# Side-chain swaps in a minibinder against a Gemmatimonadota response regulator

The binder covers a largely helical surface on a response regulator from Gemmatimonadota. A nonpolar patch lies at its center, with acidic and basic side chains around the rim. The binder, a 79-residue minibinder, meets this surface with its first and third helices. All structures and changes in binding described here come from computation, not from measurement.

Target sequence: MAFSPPPPAEAPSYPSLADRPRQARVPRISPVRTDEHPDPSRAPLVLIAEDHEDSRDALRTLLDAFGYRVVEACNGRQAVELARAERPDLILMDMMMPQVDGFQATREIRSIESLHGVPIVALTAMEGARDRVMQAGCDDMVPKPLDVRAFLDRVRVWTTPGRAT

Starting design: SLSDEEAQAKVRKIIRKIVRLQKKYKKTGKLDKEAIKKIIKAIKKLLKRLSDDDNEDLREALRMLLKFLKKMLAKVEAQ

Computed backbone of the complex, before any changes:
């Protein structure tokens, strides 16, 4: 298996976020904006796909506090429909949703040509899931229960133009 | 002493409190000023407990949540 990530689309390969010291001088309070339209109303749009209401509300609250726009899907079918309709800047995909799960939703989104460039970050309980989520087409993952540190870092990375890591 | 797991859990608990506040506001139309103040106090207390460099991302998250709550409080007090 060739492990040759495309430089501009992939996070750097390192053991974990916990092993890398965080930059204390880098502010994380600024909203992310696109260079094409420096309009605050154009804050990145994040699609949350999560079937559990309390979990979904927690993610929205955190993203709202950090200045992101949010659209919510309660299942995998809605996630695919909203991704097509809204073309978000980032999709946060709970991999273990009932009916249409996050793996199936991810594969469907990847089959849609206009959405090829949209990053998909998996939300998963983790144990052994990395290979599965990456094989399904996800770009990254964040553990459940919510790792607030990893979550905010991954959202920032994937919503920043140029996606530096 | 707070392990990383304990710190994350406390931040998640604060987020849940904010979610409950927002749901109650959506349902009743009334933003509970005293609940906001209690959550602000809890955030400030947790910030003091998370002093080392490894917790800077969590402190930043707490500062953003604090700013968010202070905006909500200012709206209530302006009414």
């Amino acid at each position: 298996m060739a492990f040759s990530p495309p430089p501009p689309a992939e996070a750097p390969s390192y053991p974990s976020l916990a092993d890398r010291p965080r930059q204390a001088r880098v502010p994380r309070i600024s909203p992310v904006r696109t260079d094409e339209h420096p309009d605050p109303s154009r804050a990145p749009l994040v699609l949350i796909a999560e079937d559990h209401e309390d979990s979904r509300d927690a993610l929205r609250t955190l993203l709202d506090a950090f200045g992101y726009r949010v659209v919510e899907a309660c299942n995998g079918r809605q996630a695919v429909e909203l991704a097509r309709a809204e073309r978000p800047d980032l999709i946060l995909m709970d991999m273990m949703m009932p009916q249409v799960d996050g793996f199936q939703a991810t594969r469907e989104i990847r089959s849609i040509e206009s959405l090829h460039g949209v990053p998909i970050v998996a939300l998963t309980a983790m144990e052994g899931a990395r290979d599965r989520v990456m094989q399904a087409g996800c770009d990254d993952m964040v553990p459940k229960p919510l790792d607030v540190r990893a979550f905010l870092d991954r959202v920032r990375v994937w919503t920043t133009p140029g996606r530096a890591t | 002493s707070l392990s990383d797991e304990e710190a994350q859990a406390k931040v998640r608990k604060i987020i849940r409190k904010i979610v409950r506040l927002q749901k109650k506001y959506k349902k009743t139309g009334k933003l509970d000023k005293e609940a906001i103040k209690k959550i602000i106090k809890a955030i400030k207390k947790l910030l003091k407990r998370l002093s080392d460099d490894d917790n800077e991302d969590l402190r930043e998250a707490l500062r953003m949540l604090l700013k968010f709550l202070k905006k909500m409080l200012a709206k209530v007090e302006a009414q």

At the outset, the binder's helix 1 runs from the target's Leu146 to Arg149 segment, across Leu62, Thr61 and Ala58, to the acidic Glu53, Asp54 and Asp57. Helix 3 lies against the target's Val148, Arg149 and Leu62 and the stretch from Asp64 to Phe66. Each candidate is made from, and compared with, the best design so far.

## V11E

From what the model says, V11E likely diminishes binding severely. The binder's Val11, in helix 1, rests against the target's Val148, whereas the glutamate variant cannot be placed reliably on the target. Burying a charge against a nonpolar side chain is costly, which probably explains the result. Val11 stays.

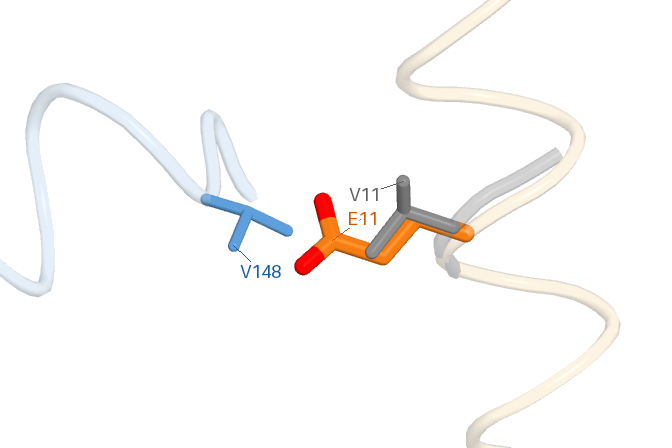
V11E overlaid on the earlier pose near the target's Val148, with the old side chain gray, the new one orange and target residues blue. Throughout, dashed lines are the polar contacts of just the one model drawn; the description keeps to bonds found in a majority of the models.

## Q8I/I18L/L58V/A61N

What Q8I/I18L/L58V/A61N produces is much weaker predicted binding, with no dependable pose. In helix 1, Gln8 originally hydrogen-bonds to the target's Asp147 and Val148 backbone, which an isoleucine side chain cannot do, and Ile18 touches the target's Thr61. In helix 3, Leu58 meets the target's Val148 and Arg149, and Ala61 meets its Phe66. This candidate cannot separate the effects, and all four swaps are dropped.

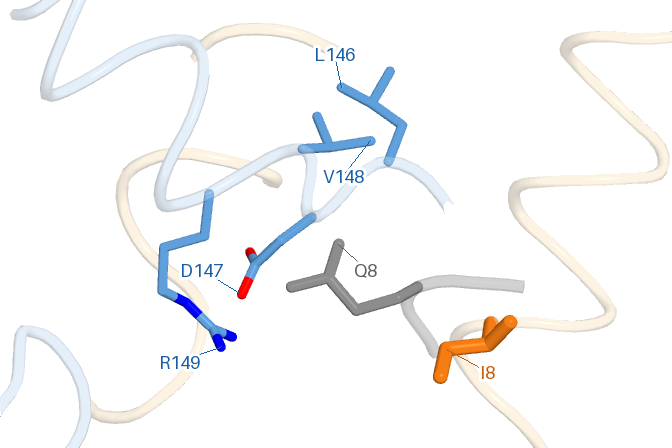
Q8I overlaid on the earlier pose, beside target residues Leu146 to Arg149.

## R12Q/I15L/V19I/L58F

On this prediction, R12Q/I15L/V19I/L58F would make binding far weaker. Gln12 keeps the hydrogen bond that Arg12 makes to the target's Leu146 backbone, but its packing moves to Val148. Leu15 holds the target's Leu62 while trading Ala58 for Val148, and Ile19 trades the target's Asp57 for Thr61. Phe58 touches Arg149 but loses Val148. The binder's Lys26 also replaces Lys23 as the salt-bridge partner of the target's Asp57. The reshaped side chains may fit the patch less closely, and none is kept.

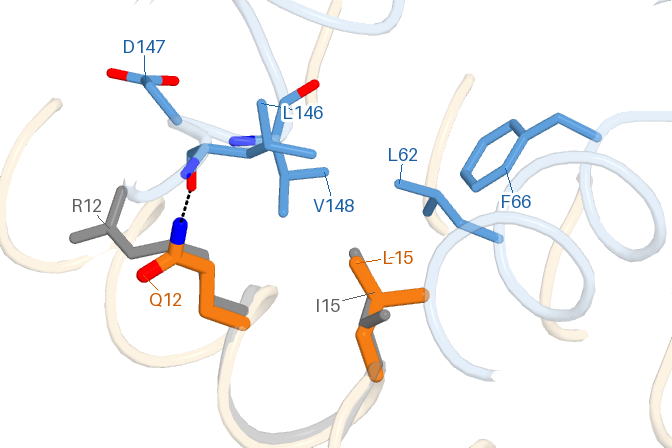
R12Q and I15L near the target's Leu62, Phe66 and Leu146 to Val148.

## D4Y/N55Y/E56W/D57Y

D4Y/N55Y/E56W/D57Y is expected to impair binding. Tyr4, in helix 1, lies against the target's Arg149 but cannot form the salt bridge of Asp4. In helix 3, Tyr55 finds no stable partner, Trp56 reaches the target's Pro5, and Tyr57 adds packing and a hydrogen bond to its Asp153. Meanwhile, the binder's Leu58 and the backbone of its Asp54 both lose Arg149. The new aromatic contacts apparently fail to repay these losses, and the starting design stands.

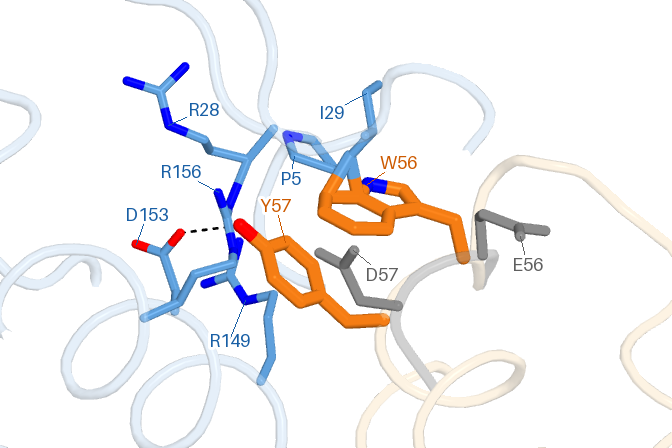
D57Y and E56W with target residues including Pro5, Arg149 and Asp153.

## Q22L/L58R

The model suggests that Q22L/L58R greatly diminishes binding, and it yields no trustworthy pose. Leucine cannot make the hydrogen bond from Gln22, in helix 1, to the target's Thr61. Arginine at binder position 58 would bring a positive charge up to the target's nonpolar Val148 and positive Arg149. Either swap could contribute, and both are discarded.

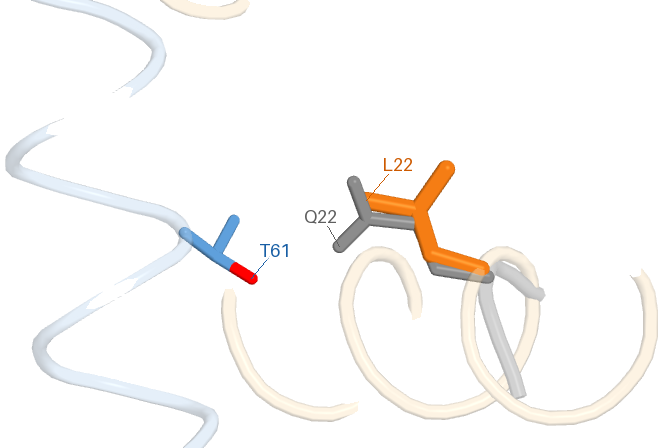
Q22L overlaid on the earlier pose, next to the target's Thr61.

## L58V

L58V alone produces much weaker binding in the prediction. The binder's Leu58 packs against the target's Val148 and Arg149, while valine keeps no lasting contact with the target. One carbon shorter and branched close to the backbone, valine seems unable to span the gap, so being nonpolar is not enough here. Leu58 is retained.

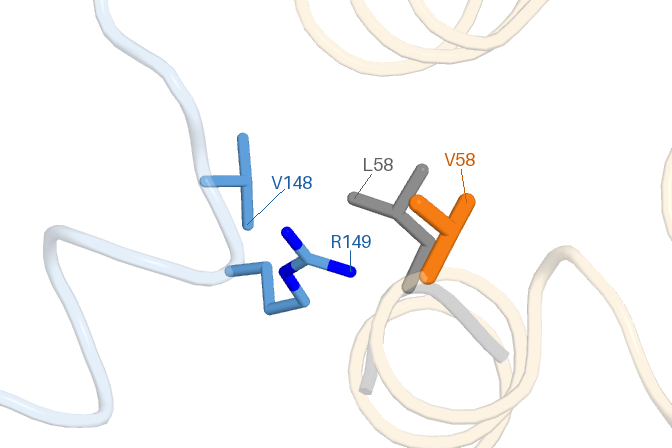
L58V beside the target's Val148 and Arg149.

## V19R

By this prediction, V19R would make binding far weaker. The binder's Val19 touches the target's Asp57 and Ala58. Arg19 touches only Asp57 and forms no salt bridge with it, while the binder's Lys23 loses its own bridge to that residue. Despite the attractive charge nearby, the site may be too cramped for arginine. The swap is rejected.

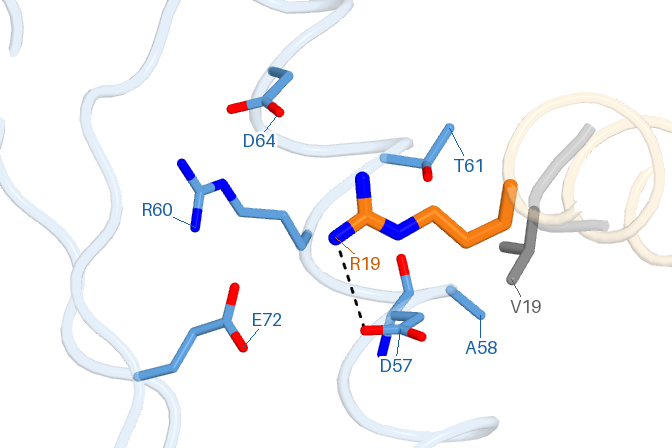
V19R among target residues including Asp57, Ala58 and Thr61.

## A61N

As modelled, A61N probably impairs binding. Like alanine, Asn61 contacts the target's Phe66, and it also reaches Leu152, putting a polar amide in nonpolar surroundings. The binder's Leu65 gains Phe66, but its Leu58 loses Val148, Arg12 stops packing against Leu146, and the Asp54 backbone loses its hydrogen bond to Arg149. The larger side chain may nudge the binder out of position. Ala61 stays.

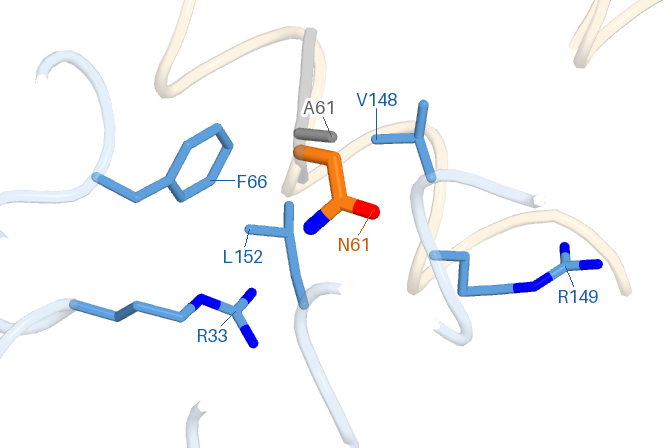
A61N with target residues including Phe66, Val148 and Leu152.

## Q8N/I18V/D57E/A61V

From what the model says, Q8N/I18V/D57E/A61V likely diminishes binding sharply. Asn8 keeps the hydrogen bond to the target's Val148 backbone but loses the one to Asp147. Val18 and Glu57 preserve the contacts with the target's Thr61 and Arg149, respectively. Val61 reaches Val148 and Leu152 as well as Phe66.

As with A61N, the binder's Leu58 loses Val148 and its Asp54 backbone loses Arg149. This repetition hints at crowding around binder position 61, although the other swaps may share the blame. The set is not carried forward.

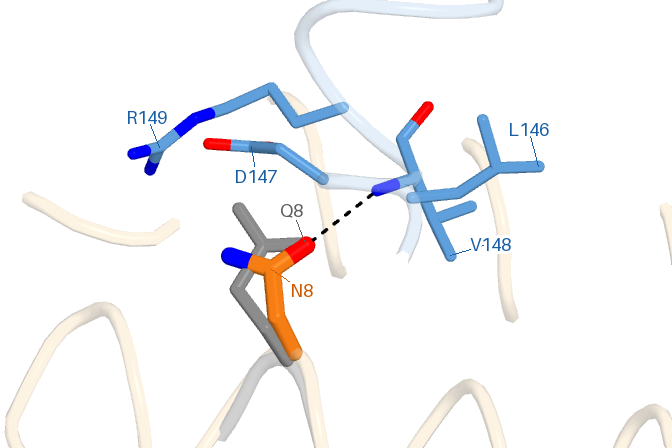
Q8N beside target residues Leu146 to Arg149.

## V19A

What V19A produces is tighter predicted binding. The binder's Ala19 still touches the target's Asp57 but gives up Ala58. Elsewhere, the binder's Leu58 loses Arg149, and its Asp4 comes near the like-charged Asp147 of the target. These contacts do not explain the gain. One possibility, consistent with the isoleucine and arginine candidates, is that a small side chain lets helix 1 settle more comfortably. V19A enters the best design so far.

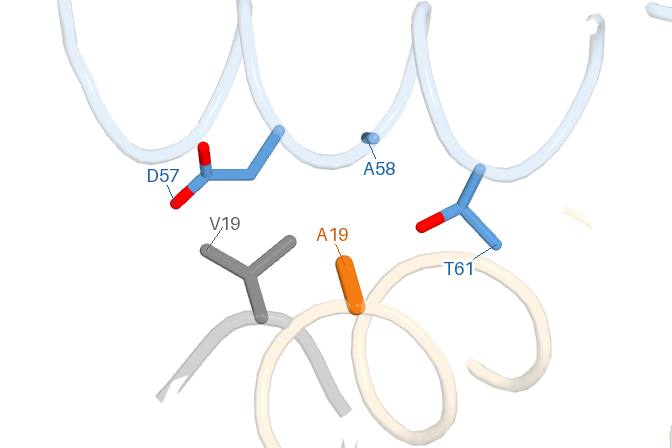
V19A facing the target's Asp57, Ala58 and Thr61.

## Q22M

On this prediction, Q22M would leave binding about the same. Methionine gives up the hydrogen bond from Gln22 to the target's Thr61 and finds no stable replacement, and the binder's Phe68 loses contact with Asp64. That hydrogen bond therefore looks dispensable, which points to L58R as the likelier problem in Q22L/L58R. Q22M is not adopted.

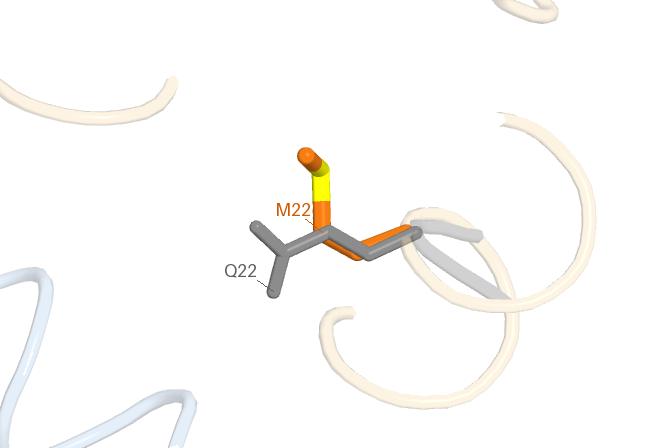
Q22M, with no target residue near enough to be drawn.

## Q8N/Q22E

Q8N/Q22E is predicted to improve binding. Asn8 again touches the target's Asp147 without hydrogen-bonding to it, and keeps the bond to the Val148 backbone. Glu22 preserves the hydrogen bond to Thr61, though it sits near the like-charged Asp64 of the target. The binder's Arg12 stops packing against Leu146. The contacts offer no clear reason for the improvement, and neither swap can be credited alone. Both are carried forward alongside V19A.

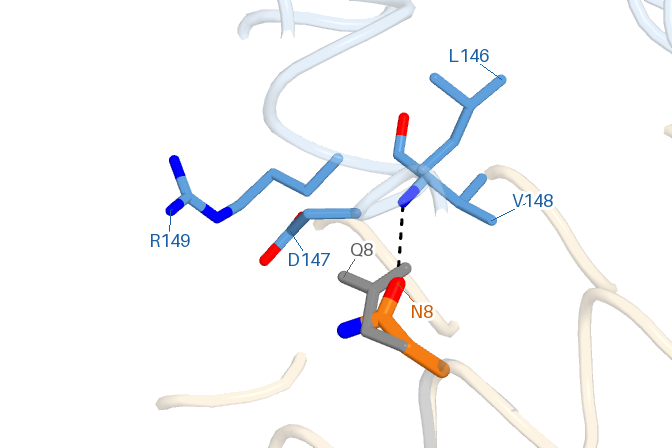
Q8N next to the target's Leu146, Asp147, Val148 and Arg149.

## K23R

According to the model, K23R likely has no real effect on binding. In the best design so far, Lys23 of helix 1 forms salt bridges with the target's Glu53 and Asp57. Arg23 bridges to the target's Asp54 and Asp57 and rests against Glu53. This acidic cluster seems equally served by either long, positive side chain, and lysine stays.

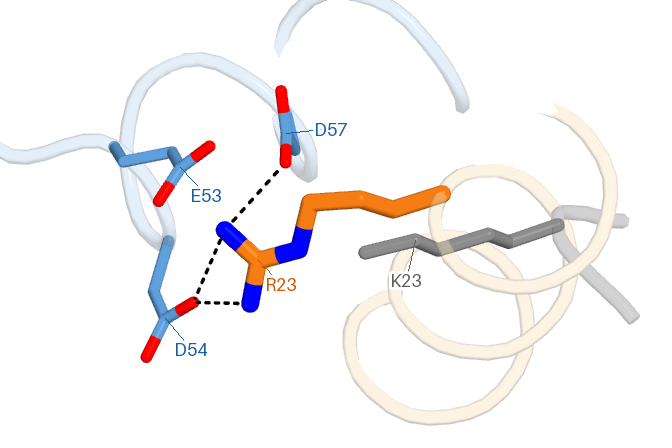
K23R at the target's Glu53, Asp54 and Asp57.

## A19P/K23L/L58A/L65M

A19P/K23L/L58A/L65M produces far weaker predicted binding and no reliable placement on the target. Proline at binder position 19, opposite the target's Asp57, is liable to disrupt helix 1, and Leu23 cannot form the lysine's salt bridges. Alanine at binder position 58 is shorter still than the valine that failed to reach the target's Val148. Met65 replaces a leucine that by now only grazes the target's Ala65. Several causes are plausible, and all four swaps are dropped.

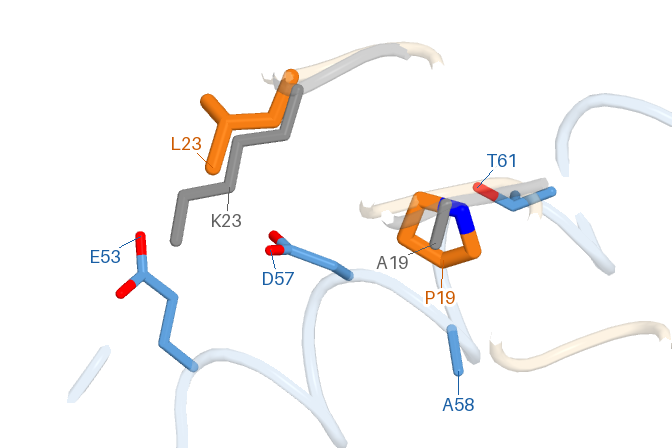
A19P and K23L overlaid on the earlier pose, near the target's Glu53, Asp57, Ala58 and Thr61.

## R12M/D52A/D57L/F68K

On this prediction, R12M/D52A/D57L/F68K would make binding stronger. Met12 exchanges the arginine's contact with the target's Pro145 and hydrogen bond to the Leu146 backbone for nonpolar packing against Leu146 and Val148. Binder position 52, in a loop, makes no lasting contact before or after. Leu57 stays against the target's Arg149 but loses the aspartate's contacts with Ile29 and the Arg28 backbone. Lys68 keeps the phenylalanine's contact with the target's Ala65 and forms a salt bridge with its Asp64.

In addition, the binder's Asn8 hydrogen-bonds to the Leu146 backbone, Asn55 hydrogen-bonds to Arg149, and Leu58 regains Arg149. Better nonpolar cover and charge pairing may account for the gain, but no swap is isolated. All four join the best design so far.

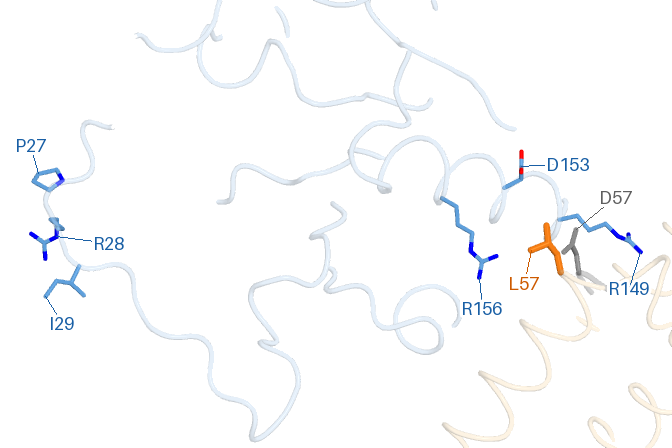
D57L with target residues including Arg28, Ile29 and Arg149.

## D54N

D54N is expected to make little difference to binding. At this stage the binder's Asp54, in a loop, only brushes the target's Arg149, and asparagine does the same. The charge appears to matter little at such a marginal contact, and Asp54 is kept.

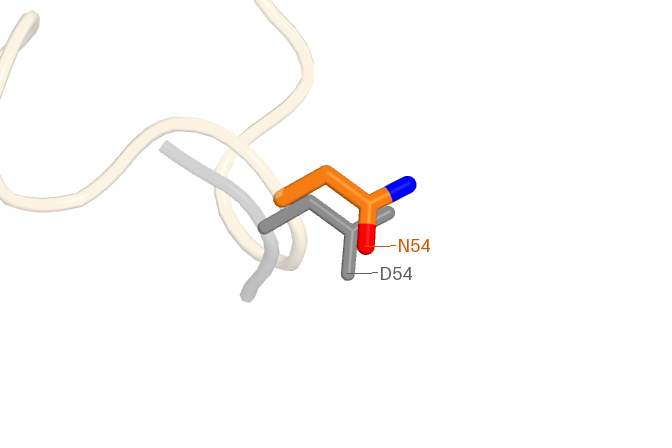
D54N, with no target residue within drawing range.

## What the predictions favor

The best design overall carries Q8N/R12M/V19A/Q22E/D52A/D57L/F68K. It is predicted to bind far better than the starting design, and its interface is modelled with confidence.

Final design: SLSDEEANAKVMKIIRKIARLEKKYKKTGKLDKEAIKKIIKAIKKLLKRLSADDNELLREALRMLLKKLKKMLAKVEAQ

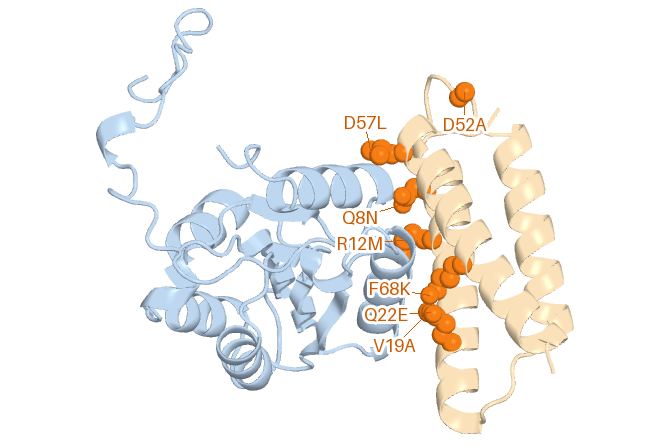
The whole final complex, with the target pale blue, the binder pale orange and the side chains that differ from the start as orange spheres.

The predictions favor close nonpolar packing around the target's Val148, supplied by the binder's Val11, Met12 and Leu58. Leucine at position 58 has particularly clear support, since even valine fares much worse. The binder's Ile15 and Ile18 extend this packing across the target's Ala58, Thr61 and Leu62, although neither is varied alone. Alanine is favored at binder positions 19 and 61, opposite the target's Asp57 and Phe66, where larger side chains bring no benefit.

At the rim, the best design pairs opposite charges: the binder's Asp4 with the target's Arg149, Lys23 with Glu53, Glu60 with Arg156, and Lys68 with Asp64. The binder's Asn8 hydrogen-bonds to the backbone of the target's Leu146 and Val148. Binder position 23 accepts lysine or arginine, and positions 22 and 54 show some tolerance. The predictions argue against a charge at binder position 11, a shorter side chain at 58, and added bulk at 19 or 61, even when a swap creates new contacts.